Engineer: This site mixes greasy helical surfaces with charged side chains, many of them arginines. A binder has to cover the hydrocarbon without stranding the charges away from water. The target is a very-short-patch-repair endonuclease from Thermoactinomycetaceae: MKRNNESWLVQQFRKWLNKQDRETKHNVVSKIRIGKQIIRWIKLPSLALRFIQEQIKRGYFPLLDKNMFKTESPLERAMYYDLRRVYRKEEIIPQYPIEDFWADFALPQYMLMIELDGVTYHQDKRRDQIRDAIIRKHGWTVMRFPTWLIEKKPGEAIRRVVKFTQRASESQSLDQTERKPNEAL

The starting design is a 65-residue minibinder: MSEFDRDREENAERFARFLVEVLRLDDGGPDSPAARVARLFLPIYLRHYPTAREPVRRALRRLLS

Analyst: All structures and shifts in binding here are computed, and none is confirmed by measurement. Each mutant is built on the running best.

Engineer: Is p.Phe4Leu + p.Asp5Tyr + p.Arg8Lys an upgrade?

Analyst: No, a predicted downgrade. In the binder's first helix, Phe4 rests against target Val86 and Ile158, whereas the smaller leucine meets Arg85. Tyr5 touches target Pro154 but lacks aspartate's hydrogen bond to the Gly155 backbone. Lys8 keeps the salt bridge to target Asp82, so the lost packing and hydrogen bond may matter more. The start remains the running best.

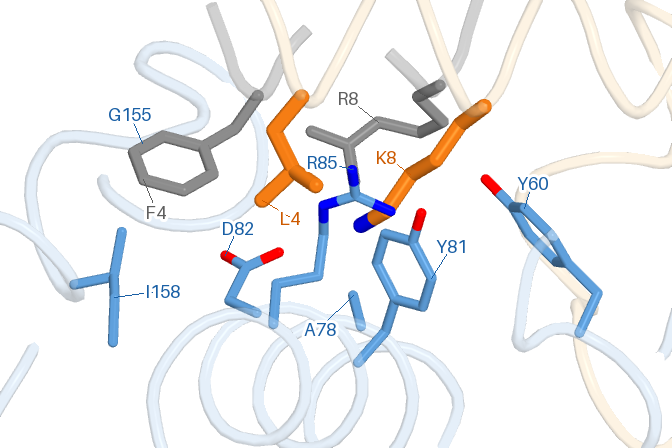
Changes p.Phe4Leu + p.Arg8Lys near target Asp82, Arg85 and Ile158, with old side chains gray, new ones orange and target residues blue. Throughout, dashed lines are the polar contacts of just the one model drawn; the description keeps to bonds found in a majority of the models.

Engineer: Could p.Arg8Val + p.Phe18Tyr cost the binder some grip?

Analyst: Yes, the predicted grip loosens sharply, and no reliable complex emerges. Valine cannot replace arginine's bridge to target Asp82, and tyrosine brings a hydroxyl where Phe18 meets the target's nonpolar Leu47, Ala48 and Phe51. Either could be responsible.

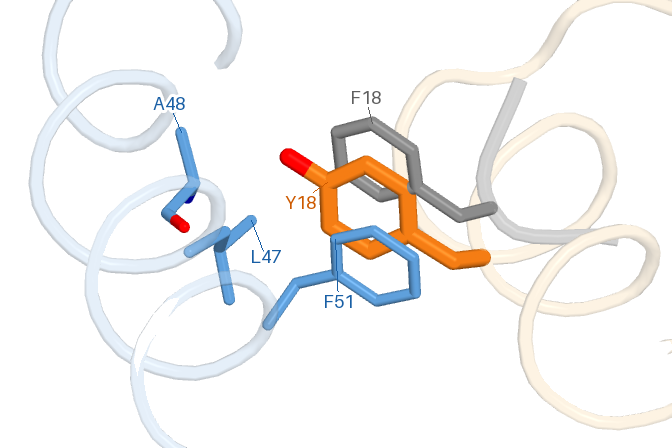
Change p.Phe18Tyr beside target Leu47, Ala48 and Phe51.

Engineer: Is the interaction likely to be reinforced by p.Glu21Ile + p.Leu25Val + p.Tyr49Phe?

Analyst: No, it is predicted to be badly undermined. The binder's placement becomes uncertain, leaving only the old contacts as clues. Binder Glu21 and Leu25 lie against target Leu47, and their beta-branched replacements may suit a helix less well. Loop residue Tyr49 hydrogen-bonds to the target's Tyr60 backbone, presumably through the hydroxyl that phenylalanine lacks.

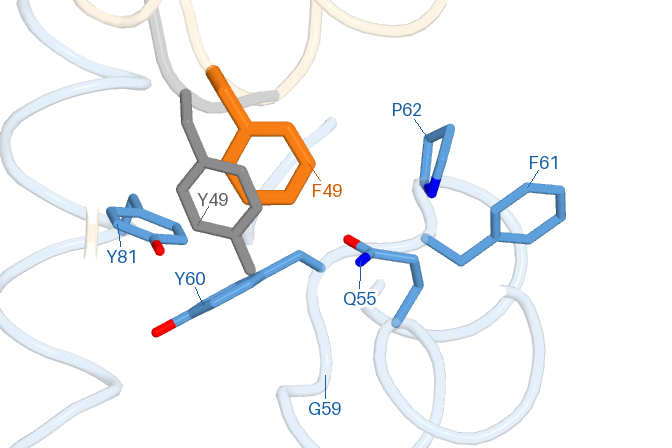
Change p.Tyr49Phe among target Tyr60, Pro62 and Tyr81.

Engineer: True or false: p.Ser2Ile + p.Asn11Phe + p.Glu21Lys would cost some binding.

Analyst: True, much of the predicted binding is lost, with no trustworthy docking. Binder Asn11 hydrogen-bonds to target Gln55 and Arg58, which a phenyl ring cannot reproduce. The added bulk beside target Gly155 and the reversed charge beside Leu47 may also contribute.

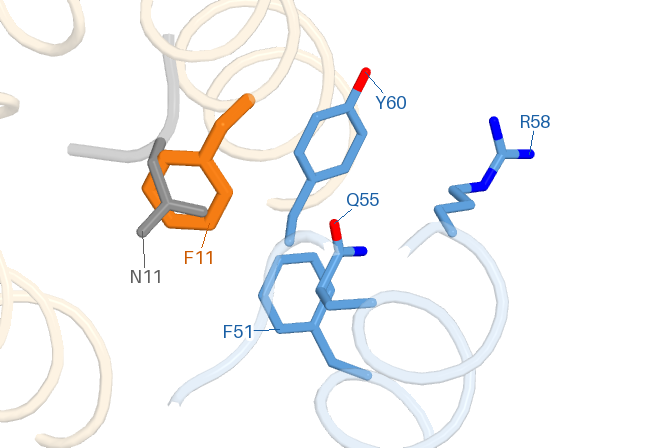
Change p.Asn11Phe near target Gln55, Arg58 and Tyr60.

Engineer: Choose one label for p.Asn11Gln + p.Leu25Met + p.Ala34Leu: beneficial, detrimental, or neutral.

Analyst: Strongly detrimental, by prediction. Met25 and second-helix Leu34 add packing against target Arg40, but the longer Gln11 keeps the bond to Gln55 and loses that to Arg58. Elsewhere, binder Arg14 loses its bridge to target Glu54, and binder Phe41 leaves target Phe51 and Ile52. Extra bulk may be disturbing the wider fit.

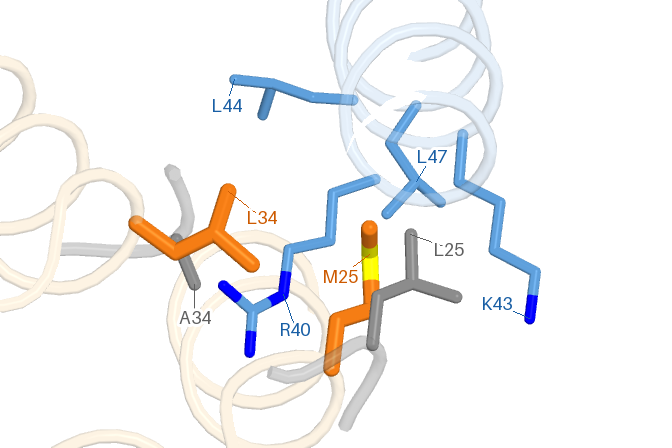
Changes p.Leu25Met + p.Ala34Leu beside target Arg40, Lys43, Leu44 and Leu47.

Engineer: Is p.Ser2Tyr + p.Glu21Lys + p.Pro50Tyr an upgrade?

Analyst: No, a large predicted downgrade, without a dependable bound arrangement. The binder's Pro50 stiffens a loop and nestles against target Pro74 and Ala78, where tyrosine may be too large. The other changes, by target Gly155 and Leu47, prevent a firm attribution.

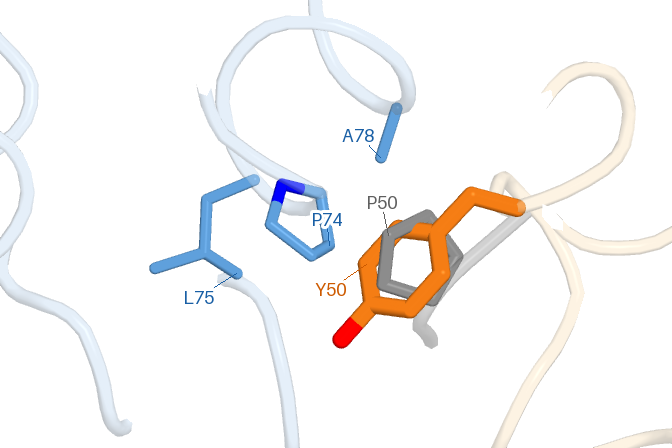
Change p.Pro50Tyr near target Pro74, Leu75 and Ala78.

Engineer: Could p.Ser2Thr + p.Phe18Leu + p.Ala52His loosen the grip?

Analyst: No, the modelled grip tightens, and this becomes the running best. Thr2 still touches target Gly155. Leu18 gives up target Ala48 but keeps Leu47 and Phe51, while His52, in the third helix, has no consistent partner.

Elsewhere, binder Glu10 gains a salt bridge and Asp7 a backbone hydrogen bond to target Arg58, and binder Phe4 reaches target Arg159. Binder Val22 and Leu25 shed contacts with target Arg40, Lys43 and Leu44. The first helix may be settling differently, though no single change can take the credit.

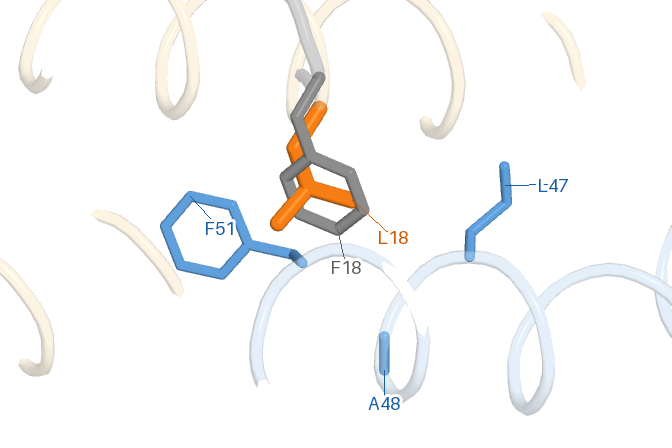
Change p.Phe18Leu beside target Leu47, Ala48 and Phe51.

Engineer: Is p.Leu25Arg + p.Asp26Glu likely to reinforce the interaction?

Analyst: No, the prediction has it severely undermined. Binder Leu25 now lies against target Trp41 and Leu44, and loop residue Asp26 only grazes that helix. Neither replacement holds a contact, and binder Asp27 loses its bridge to target Arg40. Arginine plausibly suits this greasy patch with its positive border poorly.

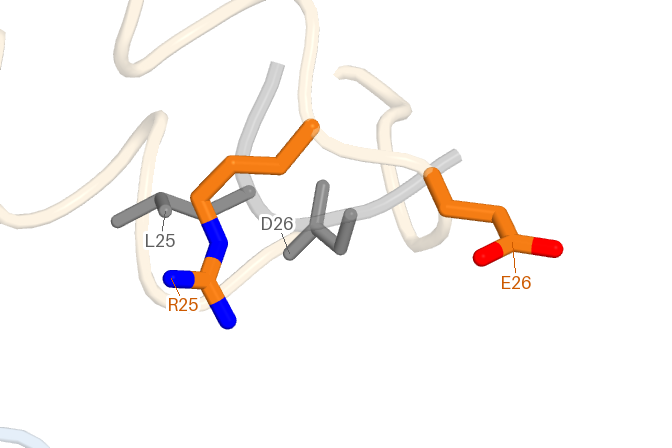
Changes p.Leu25Arg + p.Asp26Glu, with the old binder laid onto the new pose.

Engineer: True or false: p.Arg8Ala + p.Leu25Tyr would sacrifice some binding.

Analyst: True, predicted binding falls steeply, and the complex is too uncertain to interpret. Alanine removes the charge paired with target Asp82, while tyrosine may crowd leucine's place against target Trp41 and Leu44.

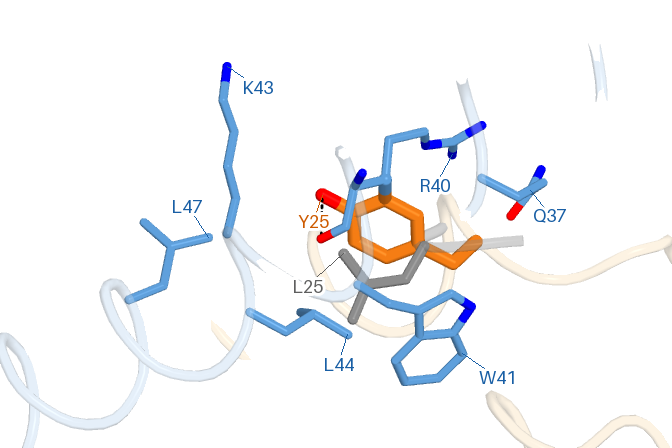
Change p.Leu25Tyr near target Arg40, Trp41 and Leu44.

Engineer: Is p.Arg8Met + p.Pro50Ser beneficial, detrimental, or neutral?

Analyst: Highly detrimental in the prediction, which finds no convincing placement. Methionine is long but offers target Asp82 no charge. Serine lacks the rigid nonpolar ring that meets target Pro74 and Ala78. Both losses could matter.

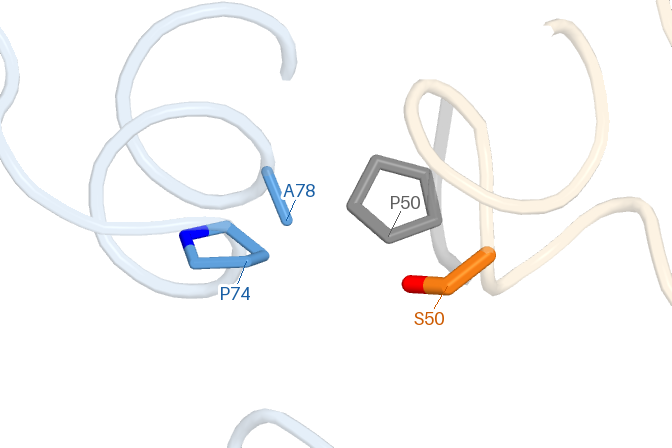
Change p.Pro50Ser by target Pro74 and Ala78, with the mutant laid onto the earlier pose.

Engineer: Would p.Arg14Tyr + p.Pro50Gln be an upgrade?

Analyst: No, a major computed downgrade. Tyr14 removes a positive charge near target Arg58, lies against Phe51 and Glu54, and hydrogen-bonds to the Arg50 backbone. Gln50 keeps proline's partners. However, binder Phe4, Asn11 and Asp27 lose their links to target Arg159, Arg58 and Arg40 respectively, which may outweigh the attractive local chemistry.

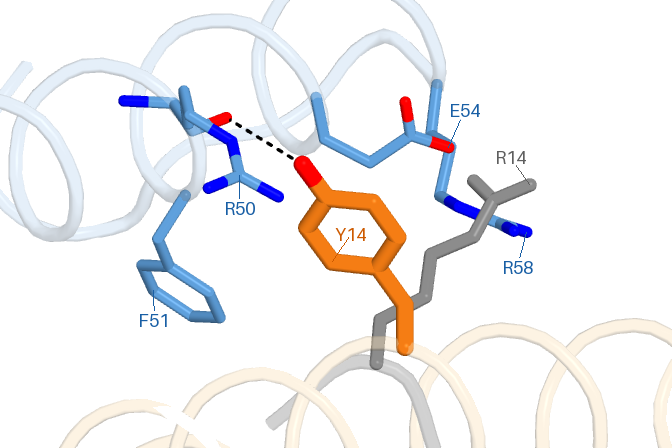
Change p.Arg14Tyr among target Arg50, Phe51, Glu54 and Arg58.

Engineer: Could p.Asp7Glu + p.Arg8Met + p.Pro33Met cost some grip?

Analyst: Yes, the expected grip is far looser. Binder Asp7 bridges target Arg58 and Arg85, but the longer glutamate bridges only Arg85. Met8 retains target Pro154 and loses Asp82, while Met33, in the second helix, still touches target Trp41. Binder Asn11 also loses its bond to target Arg58, so a thinner polar network is the likely cause.

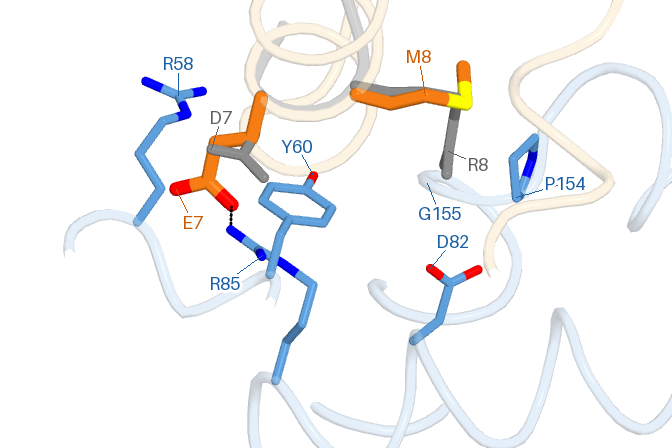
Changes p.Asp7Glu + p.Arg8Met near target Arg58, Asp82, Arg85 and Pro154.

Engineer: Is the interaction likely to be reinforced by p.Asp5Lys + p.Glu10Leu?

Analyst: No, it is predicted to weaken greatly, with no credible docked structure. Binder Asp5 bonds to the target's Gly155 backbone, and Glu10 pairs with target Arg58. Removing both acids and adding a lysine probably spoils the match to this arginine-rich surface.

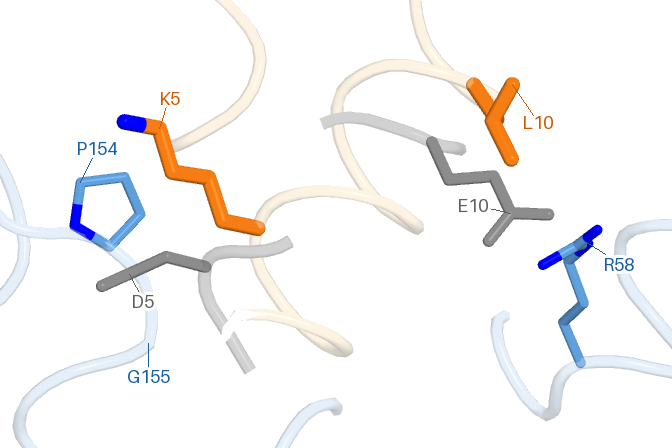
Changes p.Asp5Lys + p.Glu10Leu near target Arg58, Pro154 and Gly155.

Engineer: True or false: p.Phe4Tyr + p.Asp7Gln would cost some binding.

Analyst: True, the computed loss is large, and the binder's position is unresolved. Neutral glutamine cannot form aspartate's salt bridges to target Arg58 and Arg85, and tyrosine's hydroxyl may be unwelcome beside target Val86 and Ile158.

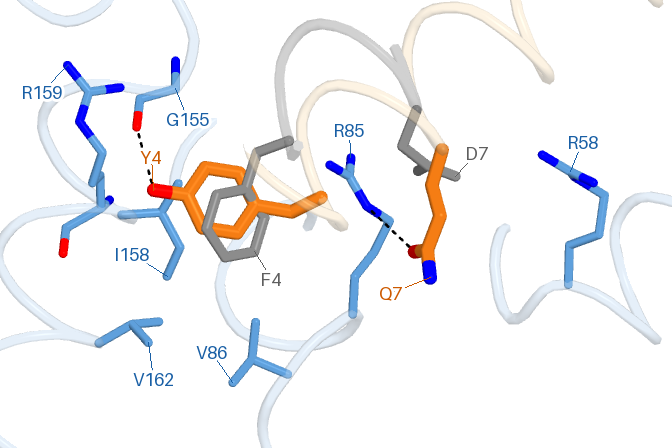
Changes p.Phe4Tyr + p.Asp7Gln among target Arg58, Arg85, Val86 and Ile158.

Engineer: Choose a label for p.Arg47His + p.His48Phe: beneficial, detrimental, or neutral.

Analyst: Beneficial, by prediction, and both second-helix changes are kept. His47 preserves the backbone hydrogen bond to target Arg77 and adds packing and further hydrogen bonding there, perhaps helped by carrying less positive charge. Where His48 touches only target Pro62, Phe48 also reaches Leu63 and Met68, a patch that should suit a nonpolar ring. Binder Asp7 and Asn11 gain contacts with target Tyr81 too. The credit belongs to the pair.

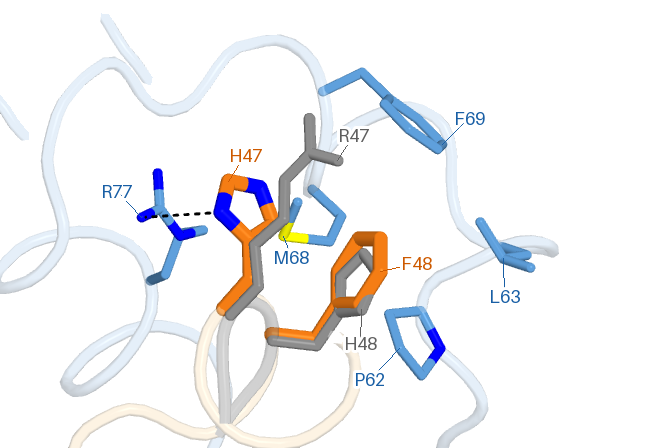
Changes p.Arg47His + p.His48Phe beside target Pro62, Leu63, Met68 and Arg77.

Engineer: Which design is best overall?

Analyst: The one carrying p.Ser2Thr + p.Phe18Leu + p.Arg47His + p.His48Phe + p.Ala52His. It is predicted to bind far better than the start, with a confidently modelled interface: MTEFDRDREENAERFARLLVEVLRLDDGGPDSPAARVARLFLPIYLHFYPTHREPVRRALRRLLS

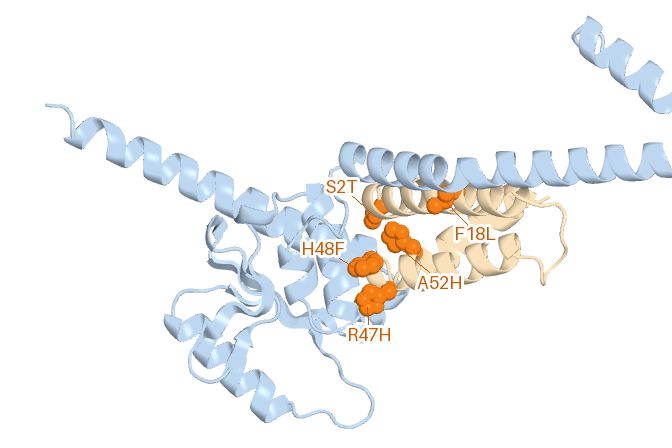
The final complex, with the target pale blue, the binder pale orange and side chains that differ from the start as orange spheres.

Engineer: What does this target want from a binder?

Analyst: Since no change is tested alone, each preference is an inference. The predictions favor a closely fitted polar face on the binder's first helix: Asp7 for target Arg58 and Arg85, Glu10 for Arg58, Arg8 for Asp82, Asp5 for the Gly155 backbone, and the short amide of Asn11 for Gln55 and Arg58.

Around it they favor nonpolar binder side chains: Phe4 against target Val86 and Ile158, Leu18 against Leu47 and Phe51, Leu25 against Trp41 and Leu44, and Phe48 against Pro62, Leu63 and Met68. Nearby, binder His47 and Tyr49 combine packing with hydrogen bonds, and compact Pro50 covers target Pro74 and Ala78.

They disfavor stripping those paired charges, lengthening Asp7 or Asn11, adding hydroxyls or charges at the greasy contacts, and gaining local packing at the expense of polar links elsewhere.